The target is an ABM domain-containing protein from Saccharomonospora viridis.

Target sequence: MEIRAIAEMRIKPGVEIATVVECARQISSRAEEQDSATIAHNYYVDANRRLLVAHEHYEDSEAMIAHLNNMDPDVTQTLMSSVEVLSMRIFGKVSDELREMLTDFGSPSSSISSVGFTRR

Starting nanobody, numbered sequentially along the chain: EVQLQASGGGLVQAGGSLRLSCAASGSGFFIPSMAWYRQSPGKERELVAKSRLVGTEYADSVKGRFTISNDAAKNTVDLQMNSLKPEDTAVYYCNAKAFVAVRGGSKKVDVWGQGTQVTVSS

Co-folded model of the target and the binder:
């Protein structure tokens, strides 16, 4: 079952938005190059509200685990030190292994039931 | 590698305060979670407080008296301990769950600092 994740972050006062956007670009580019089972990894910025939103889409739990293990720790640390994570939502069937890995990030909400369609 | 250095322990009168600090050092790491544990003589090590990317957790016995805080830019986690009781006497250990750089990615490691003694006299 595909996994989707949405993370909402507030950019800390005094942090240049451009610094955060560059970290996000590097994470997204590395995922595009190296994480073939990551379907999408996008960041959206609302400069007026100093919000950064990540929209992530993975083929399955193993794909998300691989992405988390392939991220550059230094770039990730720079991003995470520049923001306050407001929420993290996971959609799909989270495996026990992925759930265990995610416990160190917090207690993300997860949902398994869905209604709708994806056009081909 | 990542190493943890704890500081701030000592002797204090009941009702007093102490602040413990734990700093992560090294290179090529990302730490989503840091925590304080404690161990009293004759007891097992227990969680005192944990700070994650989202949320904090406290042992019931310390809620309202202790506050965990982190500074991700400095890779530090502090434990502010107020209204200390003799029952809080223990060796306090900091812990980090970290991703450390390896060839071709990272790996998750569980890192422990050396203990620091906190003694609360009546």
């Amino acid at each position: 079952m595909e996994i989707r994740a949405i993370a909402e972050m507030r950019i800390k006062p005094g942090v240049e938005i451009a610094t955060v956007v560059e970290c996000a670009r590097q994470i997204s580019s590395r995922a595009e190059e190296q994480d073939s089972a990551t379907i999408a990894h996008n960041y959206y910025v609302d400069a007026n509200r100093r919000l950064l939103v990540a929209h992530e889409h993975y083929e399955d739990s193993e794909a998300m685990i691989a992405h988390l293990n392939n991220m550059d720790p230094d770039v990730t640390q720079t991003l995470m030190s520049s923001v306050e994570v407001l929420s993290m939502r996971i959609f799909g069937k989270v495996s026990d292994e992925l759930r265990e890995m995610l416990t160190d990030f917090g207690s993300p909400s997860s949902s398994i039931s869905s209604v709708g369609f994806t056009r081909r | 590698e990542v190493q943890l250095q704890a500081s701030g322990g000592g002797l204090v009168q009941a009702g007093g305060s102490l602040r413990l600090s734990c700093a992560a050092s090294g290179s090529g790491f990302f730490i989503p979670s840091m925590a304080w544990y404690r161990q009293s003589p004759g007891k097992e090590r227990e969680l005192v407080a944990k700070s994650r990317l989202v949320g904090t957790e406290y042992a019931d016995s310390v809620k309202g008296r202790f506050t965990i805080s982190n500074d991700a830019a400095k890779n530090t986690v502090d434990l502010q301990m107020n209204s200390l009781k003799p029952e809080d006497t223990a060796v306090y250990y900091c812990n980090a769950k970290a991703f450390v750089a390896v060839r071709g990615g990272s790996k998750k490691v569980d890192v422990w600092g050396q203990g620091t003694q906190v003694t609360v006299s009546s």

All structures and changes in binding described here come from computation, not from experiment.

## Variant 1: S33R and L53F

With S33R in CDR1 and L53F in CDR2, predicted affinity decreases. The binder's S33 rests against target D104, but arginine hardly reaches that residue, despite their opposite charges. F53 keeps the leucine's contacts with target M80 and F105, including a backbone hydrogen bond to F105, and extends to V85. Either replacement could be responsible.

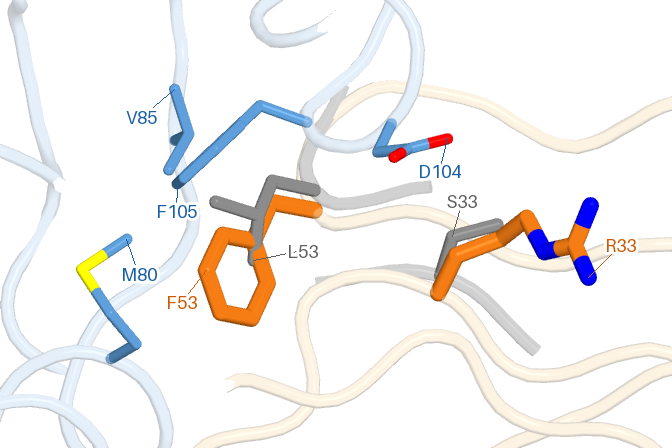
S33R and L53F beside target M80, V85, D104 and F105, with old side chains gray, new ones orange and target residues blue. Dashes in these pictures mark polar contacts in a single prediction; the text counts only contacts that most of the models share.

## Variant 2: P32R

The CDR1 replacement P32R ranks far lower. Like proline, arginine lies against target D104 and F105, and it adds a salt bridge to D104. That aspartate also gains binder K50 as a partner and loses K108. The contacts do not readily explain so large a drop, though a long, charged side chain may be a poor neighbor for the F105 ring.

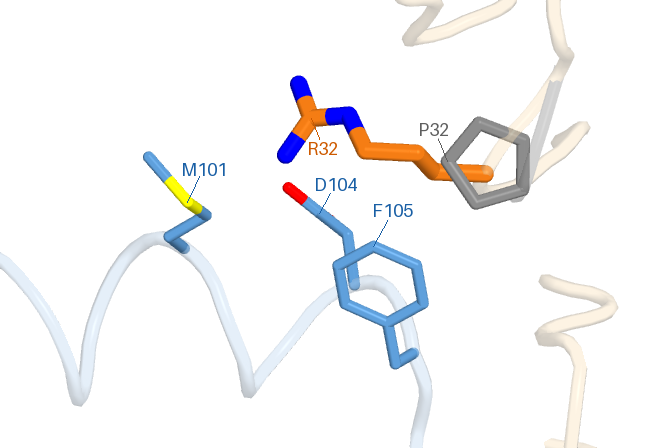
P32R with target M101, D104 and F105.

## Variant 3: F29N and F99N

Combining F29N in CDR1 with F99N in CDR3 is predicted to be very harmful. Binder position 29 only skims the target with either side chain. F99, however, sits against target M101 and F105, and asparagine gives up both, merely grazing P73. Losing this hydrophobic contact is the likelier cause, although the pair does not isolate it.

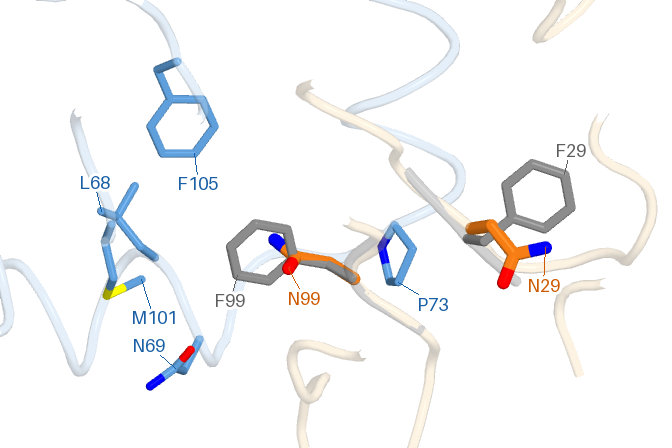
F99N and F29N with target L68, N69, P73, M101 and F105.

## Variant 4: F30M and G104E

Predicted affinity falls with F30M in CDR1 and G104E in CDR3. Methionine meets the same target residues as phenylalanine: P73, T76, Q77, M80 and F105. Binder position 104 stays at the fringe, near target N70. The contacts leave the result unexplained; a flexible chain may fill the site less well than a ring, or the loop may need its glycine.

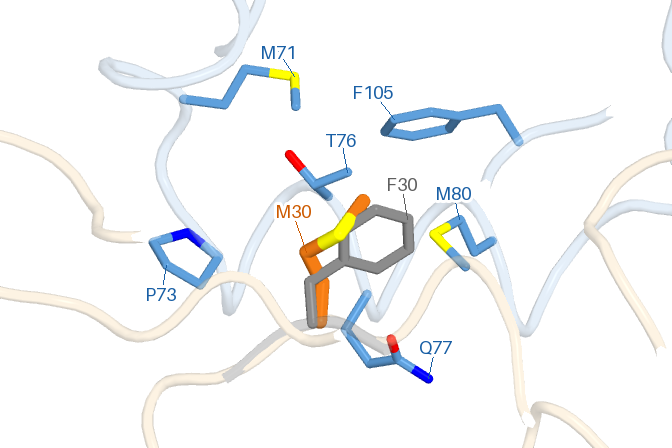
F30M among target M71, P73, T76, Q77, M80 and F105.

## Variant 5: V54L and S106Y

The variant carrying V54L in CDR2 and S106Y in CDR3 ranks lower. Leucine extends the valine's contact with target V85 to S87 and M88. Tyrosine spreads along target N69 to P73 and hydrogen bonds to the M71 backbone, but the serine's bonds to the N69 backbone disappear. Binder I31 also loses its bond to target Q77, and binder A101 leaves P73. The extra bulk may unsettle neighboring contacts.

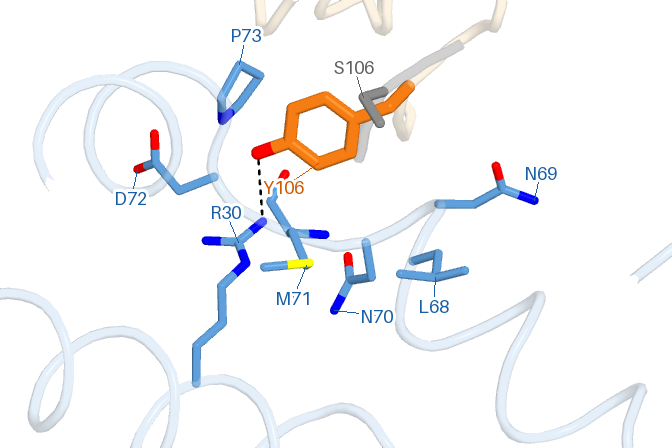
S106Y with target R30 and the stretch from L68 to P73.

## Variant 6: R52H and G104N

R52H in CDR2, together with G104N in CDR3, is predicted to be harmless. Histidine stays against target F105 and G106 but gives up the arginine's contact with D104 and its hydrogen bond to the T103 backbone. Binder V54 trades its backbone bond to F105 for contact with G106, while binder position 104 remains peripheral. The arginine appears dispensable, and the starting nanobody is still the best design so far.

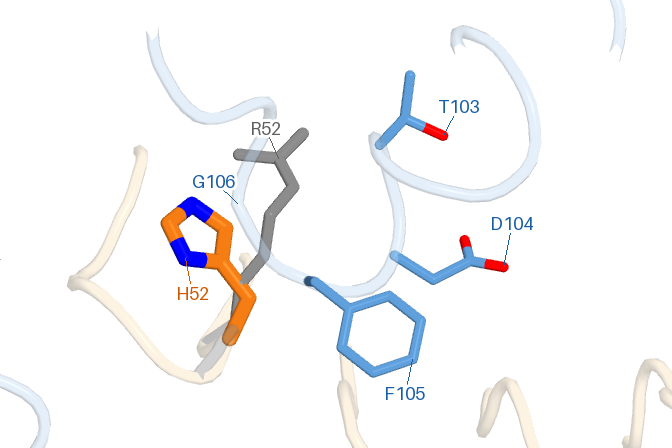
R52H beside target T103, D104, F105 and G106.

## Variant 7: P32I

Predicted affinity is essentially unchanged by P32I. Isoleucine takes over the proline's contacts with target D104 and F105, although binder F30 slips off F105 and binder S33 off D104. Set against the arginine result, this suggests that a modest, nonpolar side chain suits the position, and that it need not be proline.

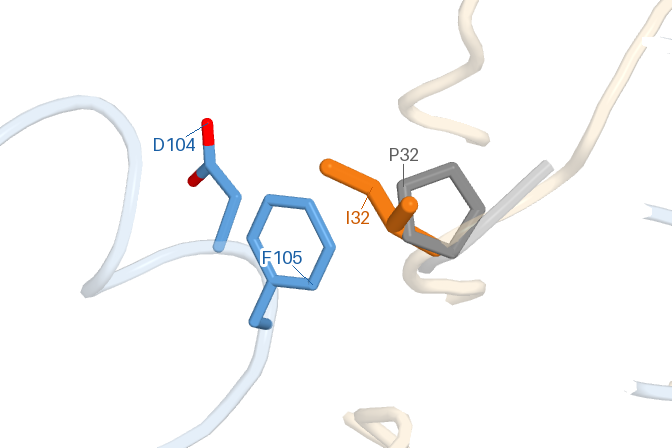
P32I against target D104 and F105.

## Variant 8: S33H and R52M

With S33H and R52M, predicted affinity increases. Histidine keeps the serine's contact with target D104 and adds a hydrogen bond to its backbone. Methionine loses the arginine's bond to target T103 but still covers D104, F105 and G106, offering an uncharged surface to the aromatic ring. Binder F30 parts from F105, and P32 from D104. Either replacement may supply the gain, and both are carried forward in the best design so far.

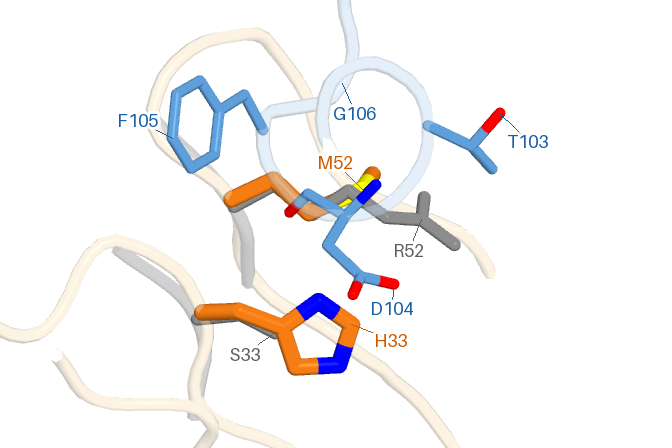
R52M and S33H with target T103, D104, F105 and G106.

## Variant 9: S106A

S106A in CDR3 ranks about level with the best design so far. Removing the hydroxyl removes a hydrogen bond to the backbone of target N69, but the bond between the two backbones survives, as does contact with P73. The hydroxyl seems to contribute little. Serine stays for now.

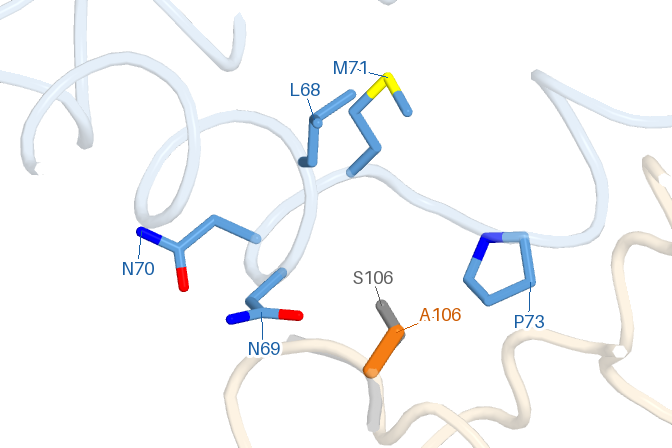
S106A near target L68, N69, N70, M71 and P73.

## Variant 10: F99S

On its own, F99S sharply decreases predicted affinity. Serine cannot reach target M101 or F105 and only brushes P73. The damage spreads: binder H33 loses its hydrogen bond to target D104, M52 its contact with F105, and L53 its backbone bond to F105. As the earlier asparagine suggested, the F99 ring probably anchors this hydrophobic patch and helps hold the other loops against it.

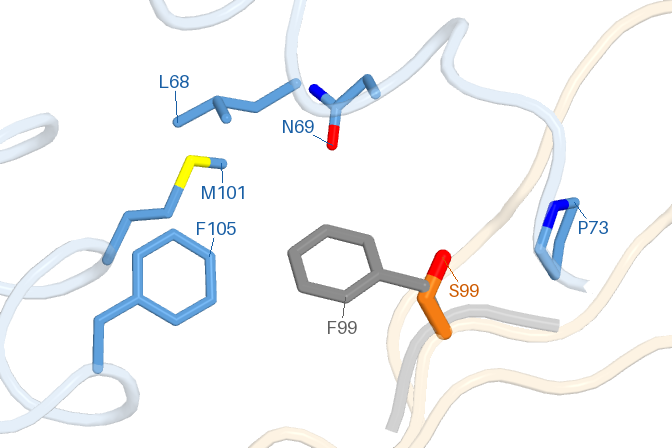
F99S with target L68, N69, P73, M101 and F105.

## Variant 11: K108L

The CDR3 replacement K108L is predicted to be helpful. Lysine forms a salt bridge with target D104, whereas leucine settles against M101. The gain comes even though binder L53 loses touch with target M80, and V54 with V85. Covering a methionine may be worth more here than an ion pair, which must compete with water. This variant becomes the best design so far.

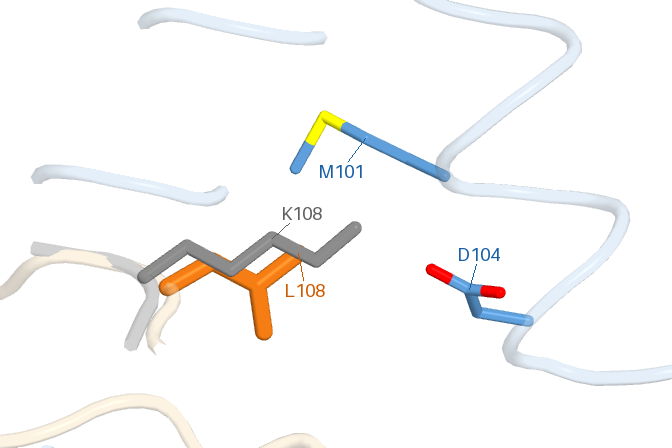
K108L beside target M101 and D104.

## Variant 12: P32G and S106N

Pairing P32G with S106N lowers predicted affinity. Glycine all but abandons the proline's contact with target F105. N106 keeps the backbone bond to target N69 and hydrogen bonds to the backbones of L68, N69 and M71. Among other shifts, binder framework residue A72 loses target Q77 and S81. A looser CDR1 with less nonpolar surface could outweigh the added bonds, but the two replacements cannot be separated.

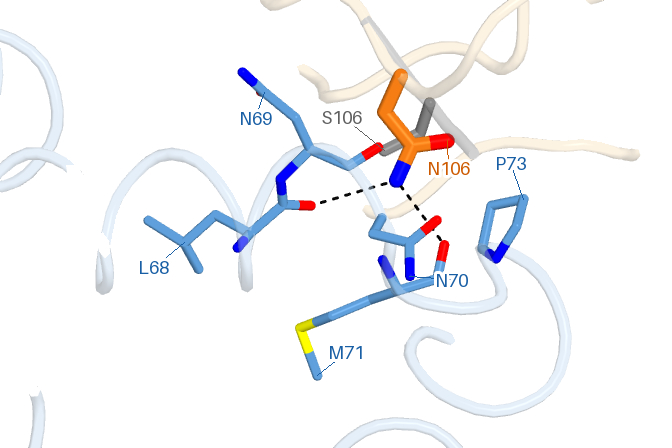
S106N with target L68, N69, N70, M71 and P73.

## Variant 13: S106A

Tried again, now alongside L108, S106A leaves predicted affinity about where it was. Alanine again preserves the backbone bond to target N69 and the contact with P73 while dropping the hydroxyl's bond, and binder H33 gains contact with target D104. The main chain seems to do most of the work at position 106.

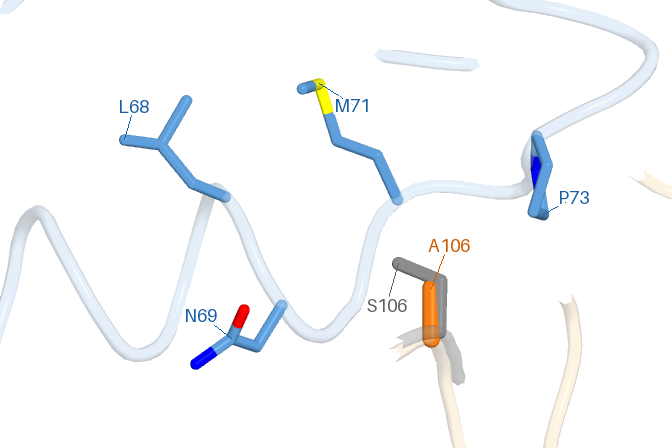
S106A near target L68, N69, M71 and P73.

## Variant 14: S27H

S27H in CDR1 is predicted to be neutral. Serine and histidine alike make only glancing contact with target D74, so the larger side chain apparently has little to gain or disturb. It is not carried forward.

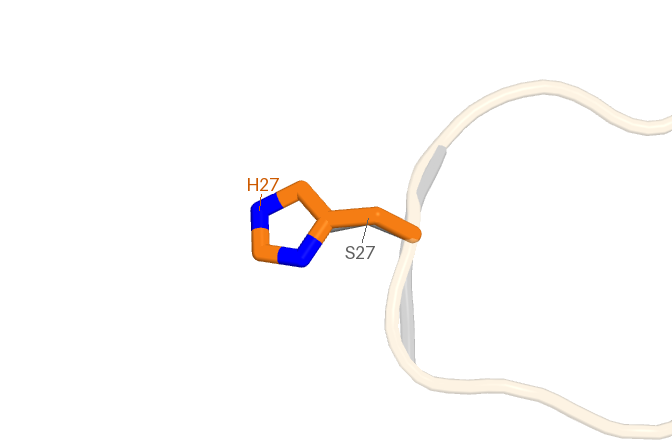
S27H, with no target residue near enough to be drawn.

## Variant 15: P32N and G105L

The variant with P32N in CDR1 and G105L in CDR3 ranks far lower. Beforehand, binder P32 touches target F105, and binder G105 lies just at the edge of target R30, N69 and N70. Afterward the complex cannot be modelled reliably, so the new contacts are unknown. A polar group beside F105 or a side chain in place of the loop's glycine could be the problem.

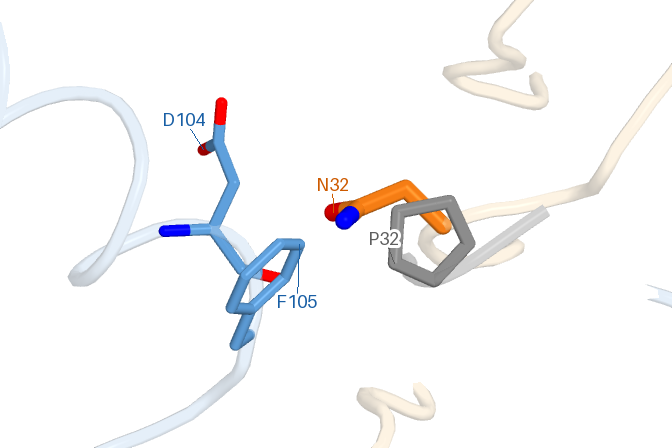
P32N with target D104 and F105.

## Variant 16: L53F and L108Q

L53F combined with L108Q is predicted to be harmful. Phenylalanine keeps the leucine's contact and backbone bond with target F105 and also reaches M80. Glutamine still touches target M101, but its amide is probably a poorer match for methionine than leucine is. Both variants containing L53F rank lower, which casts suspicion on it, though it is never tested alone.

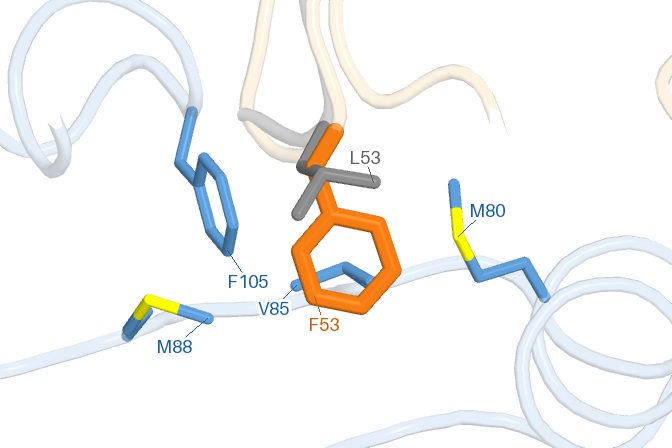
L53F with target M80, V85, M88 and F105.

## Variant 17: S106A and L108Y

Predicted affinity increases with S106A and L108Y, and both are kept. Alanine holds target N69 and P73 as in its earlier appearances. Tyrosine retains the leucine's contact with target M101, and also lies against D104 and hydrogen bonds to it. Binder H33 gains contact with D104, and V54 with target V85. Since S106A alone is neutral on this background, the tyrosine probably brings the gain, its ring suiting the methionine and its hydroxyl the aspartate.

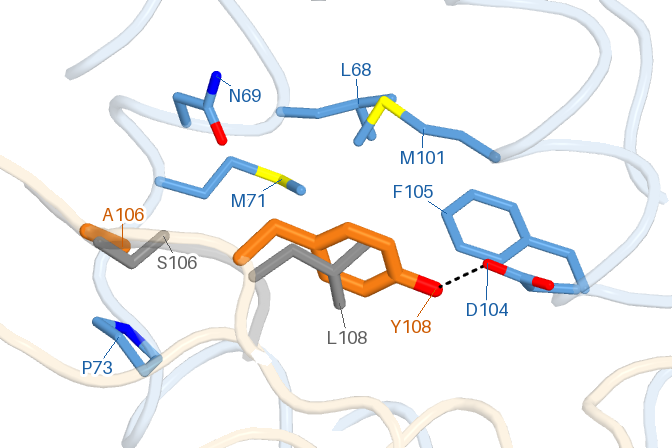
S106A and L108Y with target L68, N69, M71, P73, M101, D104 and F105.

## The final design

Variant 17 is the best overall. It differs from the starting nanobody by S33H, R52M, S106A and K108Y, ranks far higher, and has a confidently predicted interface.

Final sequence: EVQLQASGGGLVQAGGSLRLSCAASGSGFFIPHMAWYRQSPGKERELVAKSMLVGTEYADSVKGRFTISNDAAKNTVDLQMNSLKPEDTAVYYCNAKAFVAVRGGAKYVDVWGQGTQVTVSS

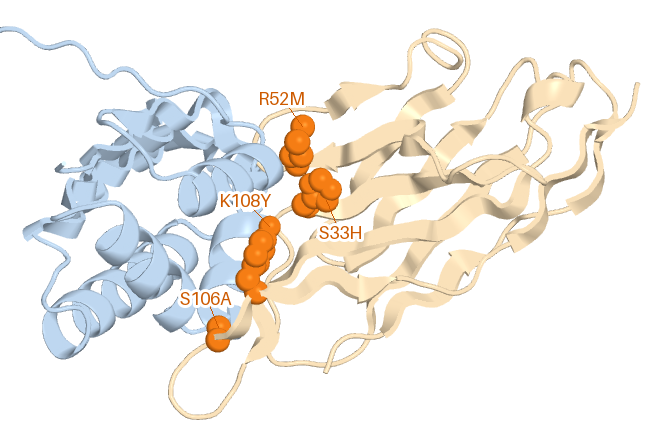
The final complex, with the target pale blue, the binder pale orange and the side chains that differ from the start shown as orange spheres.

## What the target wants

The predictions favor a binder that covers the target's M101, D104 and F105 with largely nonpolar side chains. Binder F99 has the clearest claim to anchor this patch, since both variants with a small polar residue there rank far lower. Position 108 does best with tyrosine, which serves M101 and D104 together, and leucine also ranks above lysine. Position 32 accepts proline or isoleucine, while H33 and M52 are favored as a pair.

Around this center, the modelled interface rests on binder F30 against the target's P73 to M80 helix, and on hydrogen bonds from binder G28 to target D74 and from I31, A72 and N75 to target Q77. Backbone bonds join binder L53 and V54 to target F105, and binder position 106 to target N69, where serine or alanine suffices.

The predictions argue against arginine at binder position 32 and against pursuing salt bridges to target D104 for their own sake. Bulkier residues at binder positions 53, 54 and 106, methionine at 30, glycine or asparagine at 32 and leucine at 105 also call for caution, although each appears only alongside another replacement. Extra contacts alone are no guarantee of higher predicted affinity.